# Side-chain substitutions in a minibinder for an Apatococcus archease domain

The target is an archease domain-containing protein from Apatococcus.

Target sequence: MSTKQEADLPQRPQRKRREKQTTADQKSAAQQVSCDFKPPPETQAGRAPAQLESSAAGQPEGANYEYLDHPADVQLHSWGTTLEEAFEGAALAMFNYMTPLKDIKVNKTLTRTYEAEGHDLHTLLFQYLDEMLFVFATEMFVPCKIAVTQLDRSSWKIKATGRGETFSKSQHVQGTEVKAITYSAMQVIETNQKTDIYVIVDI

Starting binder, 82 residues: MLEYREKQMEALKELLEIMRELEEKPPTKELAEKFYELGEKFREASAEYNKILGSPPSPQQQKVLDEIEEIEEELKEELKSQ

This is the structural model for those sequences.
Amino acid sequence: MSTKQEADLPQRPQRKRREKQTTADQKSAAQQVSCDFKPPPETQAGRAPAQLESSAAGQPEGANYEYLDHPADVQLHSWGTTLEEAFEGAALAMFNYMTPLKDIKVNKTLTRTYEAEGHDLHTLLFQYLDEMLFVFATEMFVPCKIAVTQLDRSSWKIKATGRGETFSKSQHVQGTEVKAITYSAMQVIETNQKTDIYVIVDI
Amino acid sequence: MLEYREKQMEALKELLEIMRELEEKPPTKELAEKFYELGEKFREASAEYNKILGSPPSPQQQKVLDEIEEIEEELKEELKSQ
Repeated sequence: MSTKQEADLPQRPQRKRREKQTTADQKSAAQQVSCDFKPPPETQAGRAPAQLESSAAGQPEGANYEYLDHPADVQLHSWGTTLEEAFEGAALAMFNYMTPLKDIKVNKTLTRTYEAEGHDLHTLLFQYLDEMLFVFATEMFVPCKIAVTQLDRSSWKIKATGRGETFSKSQHVQGTEVKAITYSAMQVIETNQKTDIYVIVDI
Repeated sequence: MLEYREKQMEALKELLEIMRELEEKPPTKELAEKFYELGEKFREASAEYNKILGSPPSPQQQKVLDEIEEIEEELKEELKSQ
């Protein structure tokens, strides 16, 4: 049960720009959004282990997540000695499925803060992951490092920071798109020594 | 639920493409009308999705909703003088 030391810096993007001036920054975001993030066409013979192998091969060393077999979607399994660590792993698993995180560099000028609220543990997990997907859909930001800085079990609020970079087809491998979080078979299993999270995401 | 999520994301993608165009070129009435139509589709799909979830819009979703409304108001004002 180690305590994480996190600097909780405000992330305030400068959204209001002069027309035409910040073309490079806005062009990057616009290019990311106008690229359809779609998986490659299904390939050989119904052995889709190529995508699972790709995702597994793209995992950073020491990752606290894995992918479990599912007939149509993918089941994420993450773990940790704390609930926060398992939440971090679940989000990393989700993004690693979409693009190998070993290829994502931390851009020190890009930090994203995620906030979500639920009314119990399952809805908190859902809203947490769903918010990160929506940020990805609007900004193409891929966190390769995630720190949960607040997780309040009395108010069911969570705050996390992500560090990474904007997805770019010229620099990053396109994996499988995650379309939605589901409650199907969702589990958060806490023991004195370990937390396990299971989430099925729609692909 | 997936149907509304897909409609939400489809409208969002097109809206974001138009936002990029508006940074490069002055708006036309045709482009603005397309933006208004897509804004309505995004709002409707988002509302249905959130209704099924039993939740308010997420922080990022609300930020995008507000930005779309802001741009809609700017377009109406800019094209009013034409």

Every structure here is a prediction, and every statement about binding is inferred from those predictions, with nothing measured.

1. Arg5, in the binder's first helix, forms a salt bridge with the target's Asp130. How does Arg5Leu compare with the starting design? It brings a large predicted loss, and the binder can no longer be placed reliably on the target. Leucine is shorter and has no charge to offer a carboxylate, so the missing salt bridge is the likely cause. The starting design remains the running best.

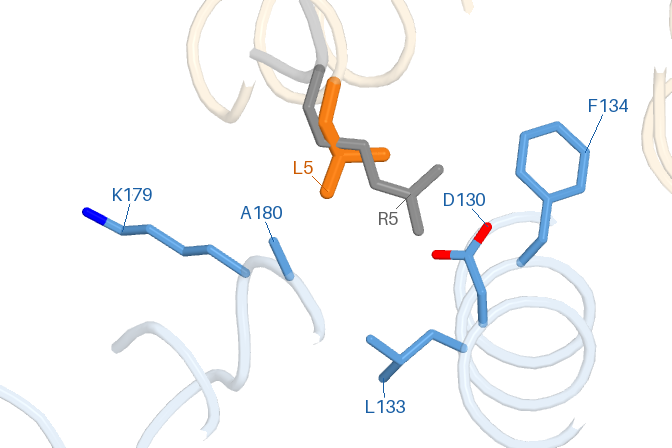
Arg5Leu, with the variant laid onto the earlier design's pose, near Asp130, Leu133 and Phe134; in the close-ups the old side chain is gray, the new one orange and the target's residues blue. Only one of the repeated predictions is pictured each time, with dashes for its possible hydrogen bonds; the text counts only contacts that most of the models share.

2. Further along the same helix, the binder's Leu12 rests against Phe134 and Thr138 of the target. What does Leu12Asn do? The variant ranks far lower, with no dependable bound position. Asparagine is close to leucine in size, but its amide needs hydrogen-bond partners and is probably a poor match for the nonpolar ring of Phe134.

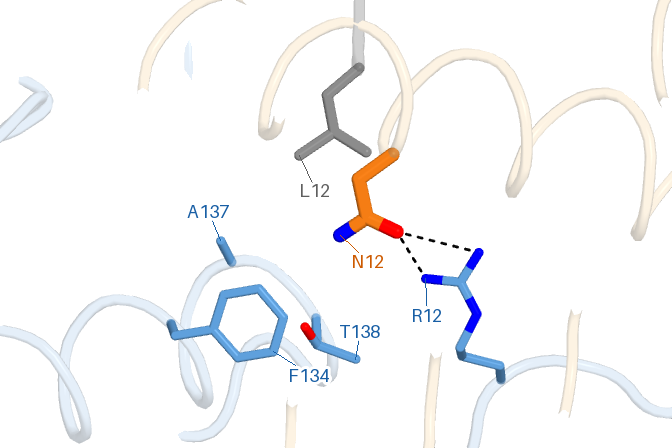
Leu12Asn with the target's Arg12, Phe134, Ala137 and Thr138.

3. Leu53, in the binder's second helix, lies against the target's Phe126. How does Leu53Phe fare? The result is a predicted loss. The new ring touches Phe126 and also reaches the target's Tyr183, but the binder moves and its Gln60 loses a hydrogen bond to the target's Glu139. The extra bulk seems to be accommodated at the expense of the fit elsewhere.

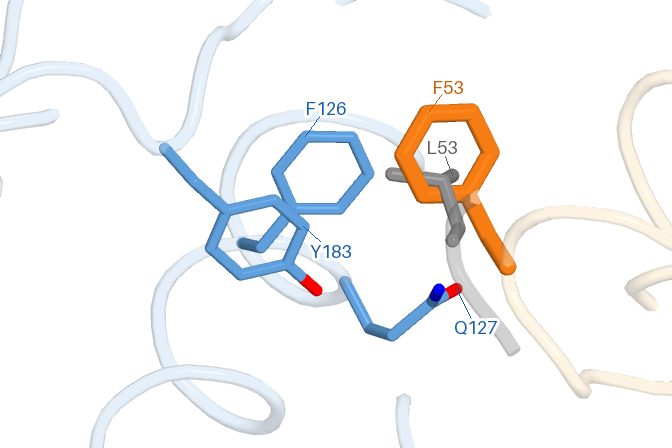
Leu53Phe with the target's Phe126, Gln127 and Tyr183.

4. Arg5Tyr puts an aromatic ring and a hydroxyl in place of the binder's salt-bridge partner for the target's Asp130. Where does it rank? It falls far below the running best, and the prediction settles on no trustworthy arrangement. Tyrosine can donate a hydrogen bond, but a neutral, rigid side chain apparently cannot stand in for a charged, flexible one.

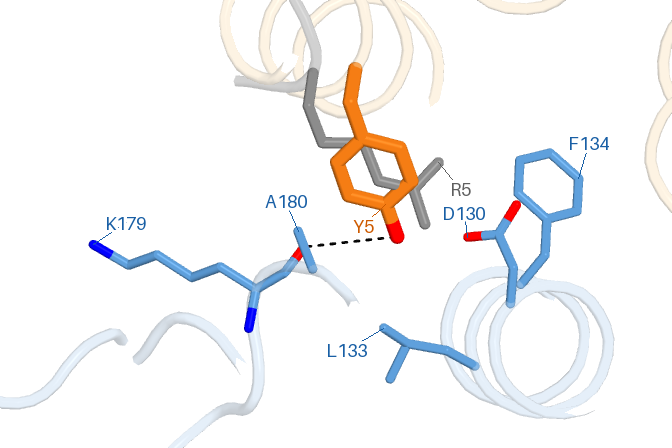
Arg5Tyr with the target's Asp130, Leu133, Phe134, Lys179 and Ala180.

5. What happens with Arg5Ser, which puts a small polar residue opposite the target's Asp130? There is a large predicted loss, and the binder's placement is again uncertain. Serine is unlikely to clash with anything, which suggests that the trouble with these replacements is the absence of arginine's charge and reach.

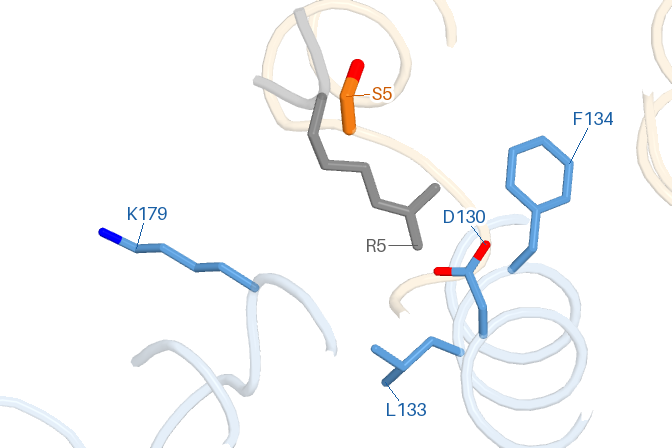
Arg5Ser, with the variant laid onto the earlier design's pose, near the target's Asp130, Leu133, Phe134 and Lys179.

6. Phe42, in the binder's second helix, contacts the target's Phe134. What comes of adding a hydroxyl with Phe42Tyr? The predicted gain is large, and this variant becomes the running best. Tyr42 only grazes Phe134, so its own contacts do not explain the result. The binder resettles, with its Pro59 meeting the target's Glu115 and its Gln61 hydrogen-bonding to the target's Glu131. Meanwhile, its Leu12 and Gln60 come away from Phe134, and Gln60 loses a hydrogen bond to the target's Thr138. The benefit may lie in this new seating as a whole.

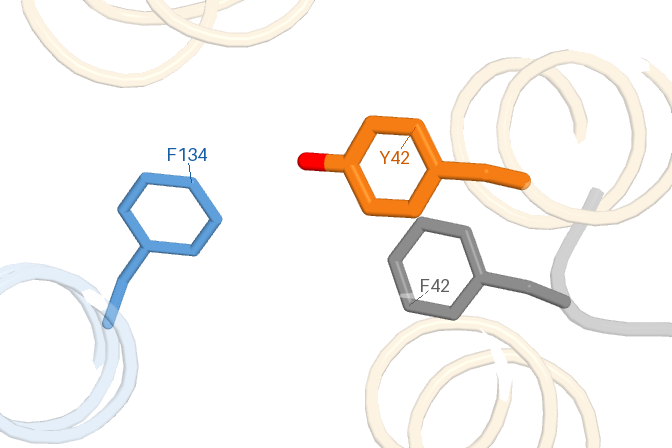
Phe42Tyr with the target's Phe134.

7. In the new running best, the binder's Leu53 touches the target's Phe126 and Gln127, and its backbone hydrogen-bonds to Gln127. How does Leu53Val compare? It ranks lower. Valine keeps Phe126 but loses Gln127, and as the binder shifts, its Gln60 regains the target's Phe134 while its Gln61 loses the hydrogen bond to Glu131. With both a larger and a smaller side chain ranking lower, the site appears to suit leucine's size and shape.

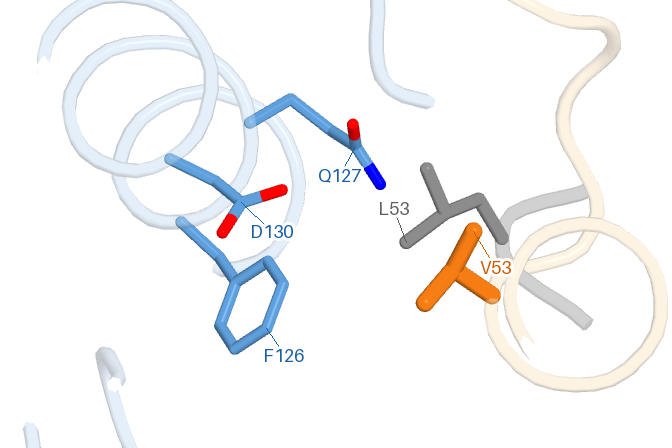
Leu53Val with the target's Phe126, Gln127 and Asp130.

8. Val64, in the binder's third helix, sits against the target's Phe134. What is the effect of Val64Lys? It causes a large predicted loss. The binder moves, and the lysine lies against the target's Thr138 instead of Phe134. A long, charged side chain is probably a poor substitute for a compact nonpolar one beside this ring.

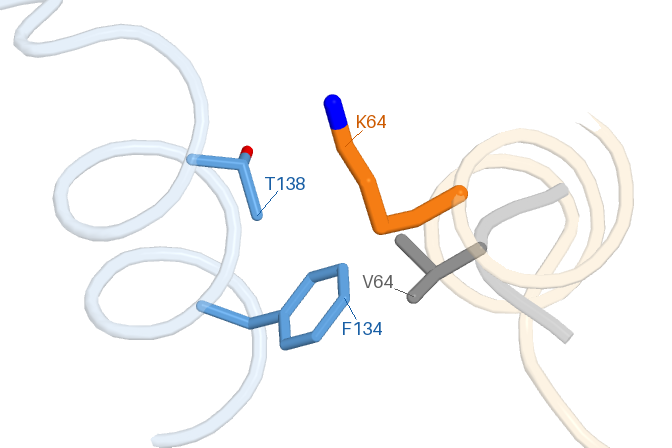
Val64Lys with the target's Phe134 and Thr138.

9. This round pairs Arg5Lys with Leu12Lys. The binder's Arg5 now has both a salt bridge to the target's Asp130 and a hydrogen bond to that residue's backbone, while Leu12 touches the target's Thr138. How does the pair do? It ranks far lower, and no reliable complex emerges. Lysine keeps the charge at position 5 but lacks arginine's broad hydrogen-bonding group, and at position 12 it brings charge to a site that seems to prefer nonpolar contact. Either substitution could be responsible, so this does not show whether lysine alone would serve at position 5.

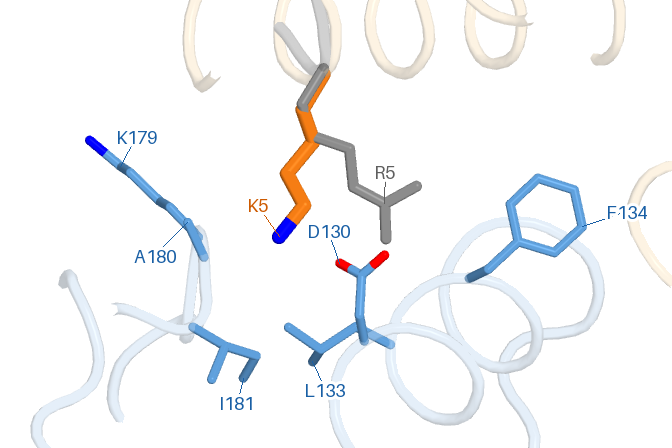
Arg5Lys, with the variant laid onto the earlier design's pose, near the target's Asp130, Leu133, Phe134, Lys179 and Ala180.

10. Leu2, at the start of the binder's first helix, brushes the target's Ala180 and Asp202, and Pro56, in a binder loop, is in faint contact with the target's Glu117. What do Leu2Val and Pro56Glu do together? They give a predicted loss. Val2 rests on Ala180, while Glu56 finds no lasting partner. The binder shifts, bringing its Glu6 near the similarly charged Asp202. Its Gln60 gains the target's Phe134, but its Leu53 and Ser55 lose Gln127 and its Pro59 loses Glu115. Charge repulsion and a loop freed from proline's constraint may both contribute, though the two substitutions cannot be separated.

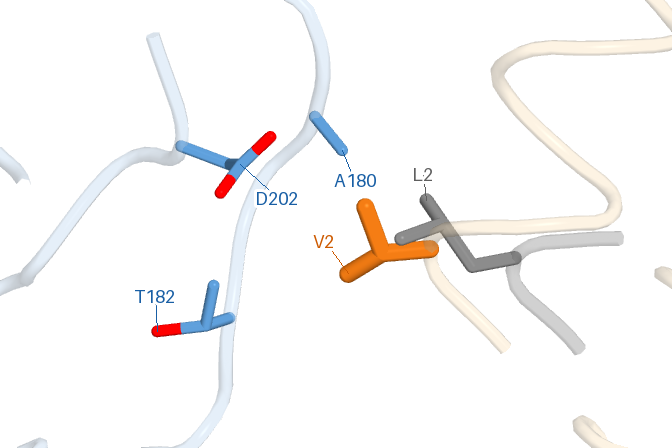
Leu2Val with the target's Ala180, Thr182 and Asp202.

11. Glu23, in the binder's first helix, touches the target's Arg17, and the binder's Pro56 still lies at the fringe of the target's Glu117. How does Glu23Met combined with Pro56Arg rank? It comes out far lower. Met23 meets the target's Gln31, and Arg56 forms no stable contact despite being opposite in charge to Glu117. The displaced binder brings Met1 to the target's Tyr183 and Leu12 to Phe134, but Glu6 again approaches Asp202. Both rounds that replace Pro56 rank lower, which hints that the loop benefits from proline's rigidity, although neither tests it alone.

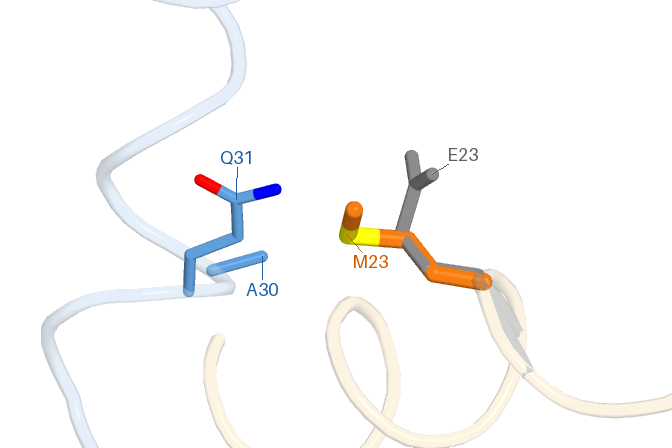
Glu23Met, with the old binder laid onto the new pose, near the target's Ala30 and Gln31.

12. Arg5Tyr returns, this time in the binder carrying Tyr42, where Arg5 engages both the side chain and the backbone of the target's Asp130. What is the outcome in this setting? It is a large predicted loss, with no well-defined binding position. The reseated binder seems to depend on arginine just as the starting design does.

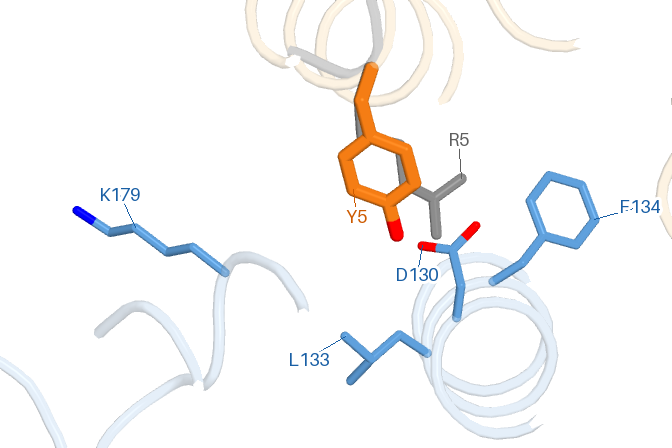
Arg5Tyr, with the variant laid onto the earlier design's pose, near the target's Asp130, Leu133, Phe134 and Lys179.

13. Gln61, in the binder's third helix, hydrogen-bonds to the target's Glu131 and leans on Phe134. What follows from Gln61Val? The design ranks far lower and cannot be positioned with confidence. Valine is short, branches close to the backbone and has no polar group, so it probably cannot both reach the ring and sit comfortably beside the acid.

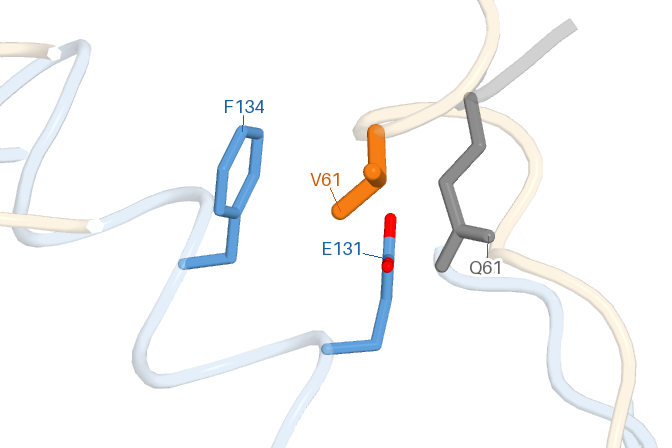
Gln61Val with the target's Glu131 and Phe134.

14. Gln61Phe places an aromatic ring at the same binder position, between the target's Glu131 and Phe134. How does it compare with glutamine? The predicted loss is large, and the bound arrangement is unresolved. Two rings might be expected to pair well, but neither a small nor a large nonpolar residue serves here. The position likely needs a slender side chain with a polar tip.

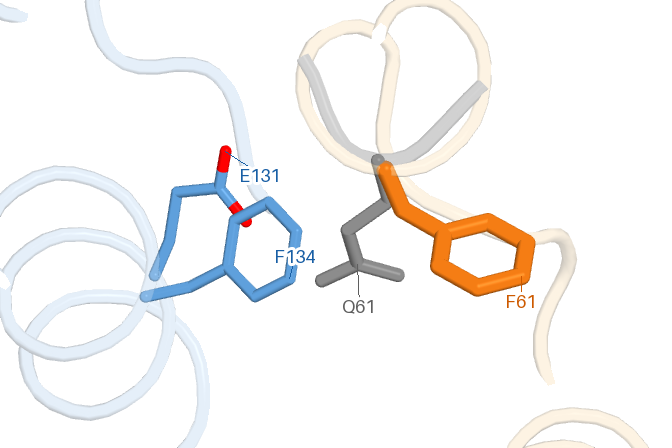
Gln61Phe, with the variant laid onto the earlier design's pose, near the target's Glu131 and Phe134.

15. The neighbouring binder residue, Gln60, touches the target's Val135. What does shortening it by one carbon with Gln60Asn do? It yields a predicted gain and becomes the running best, with Tyr42 retained. The binder adjusts, and Asn60 hydrogen-bonds to the target's Glu131 and to the backbone of Thr113, in a strand, while contacting both Phe134 and Val135. The shorter side chain appears to hold the same amide at a better distance from these partners.

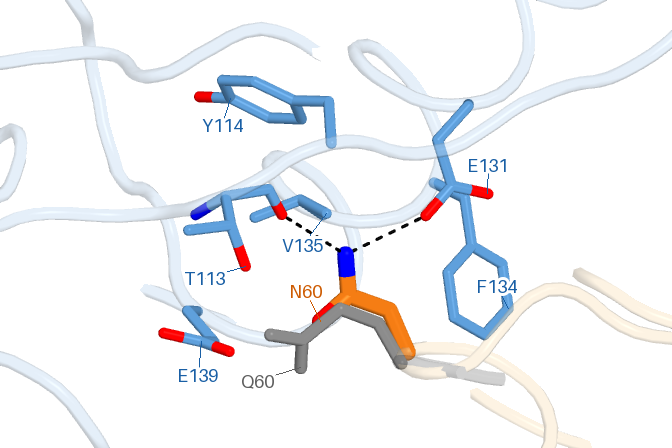
Gln60Asn with the target's Thr113, Tyr114, Glu131, Phe134, Val135 and Glu139.

16. In the binder's first helix, Leu2 skims the target's Ala180, Ile181 and Asp202, and Gln8 just reaches Phe134. How do Leu2Ile and Gln8Trp fare together? The pair ranks higher and is carried forward. Ile2 lies against Asp202 and Trp8 against Phe134. As the binder moves, its Arg5 gains contact with the target's Leu133 and Ala180 and a hydrogen bond to the backbone of Lys179. The broad tryptophan ring plausibly covers Phe134 better than glutamine does, but neither substitution can take sole credit. The binder's Ser55 loses contact with the target's Glu117, and its Gln61 loses the hydrogen bond to Glu131, so that bond may be only part of what Gln61 offers.

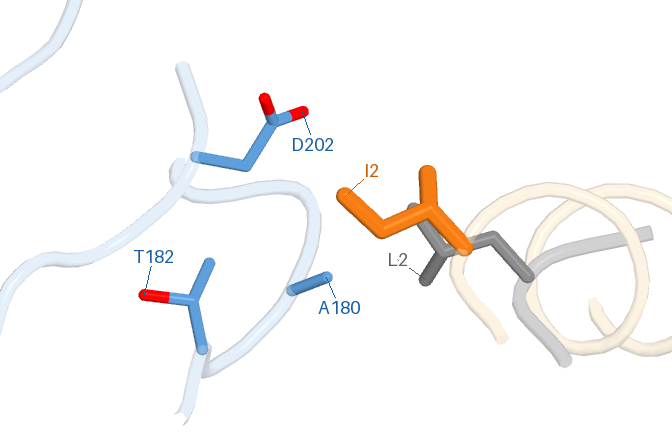
Leu2Ile, with the old binder laid onto the new pose, near the target's Ala180, Thr182 and Asp202.

The best design overall carries Leu2Ile, Gln8Trp, Phe42Tyr and Gln60Asn. It ranks far higher than the starting design, and its interface is predicted with confidence.

Final binder: MIEYREKWMEALKELLEIMRELEEKPPTKELAEKFYELGEKYREASAEYNKILGSPPSPNQQKVLDEIEEIEEELKEELKSQ

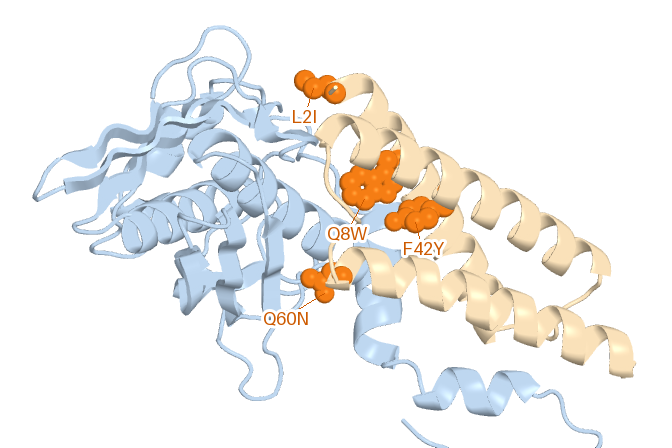
The whole final complex, with the target in pale blue, the binder in pale orange and the side chains that differ from the start as orange spheres.

The predictions favor a binder that grips the target helix running from Phe126 to Thr138. Target Asp130 calls for arginine at binder position 5, accompanied by a hydrogen bond from Tyr49. Around target Phe134, the best design places the nonpolar side chains of Trp8, Leu12 and Val64, together with Asn60 and Gln61. Target Glu131 takes hydrogen bonds from the binder's Ser58 and Asn60, while target Phe126 and Gln127 suit leucine at position 53, with Ser55 bonding to Gln127. Tyrosine is preferred to phenylalanine at binder position 42, for reasons the contacts leave unclear.

The predictions argue against neutral replacements for the binder's Arg5, polar or charged residues at positions 12 and 64, nonpolar residues at 61, and resizing Leu53. More tentatively, they favor keeping Pro56 and holding the binder's acidic side chains away from the target's Asp202.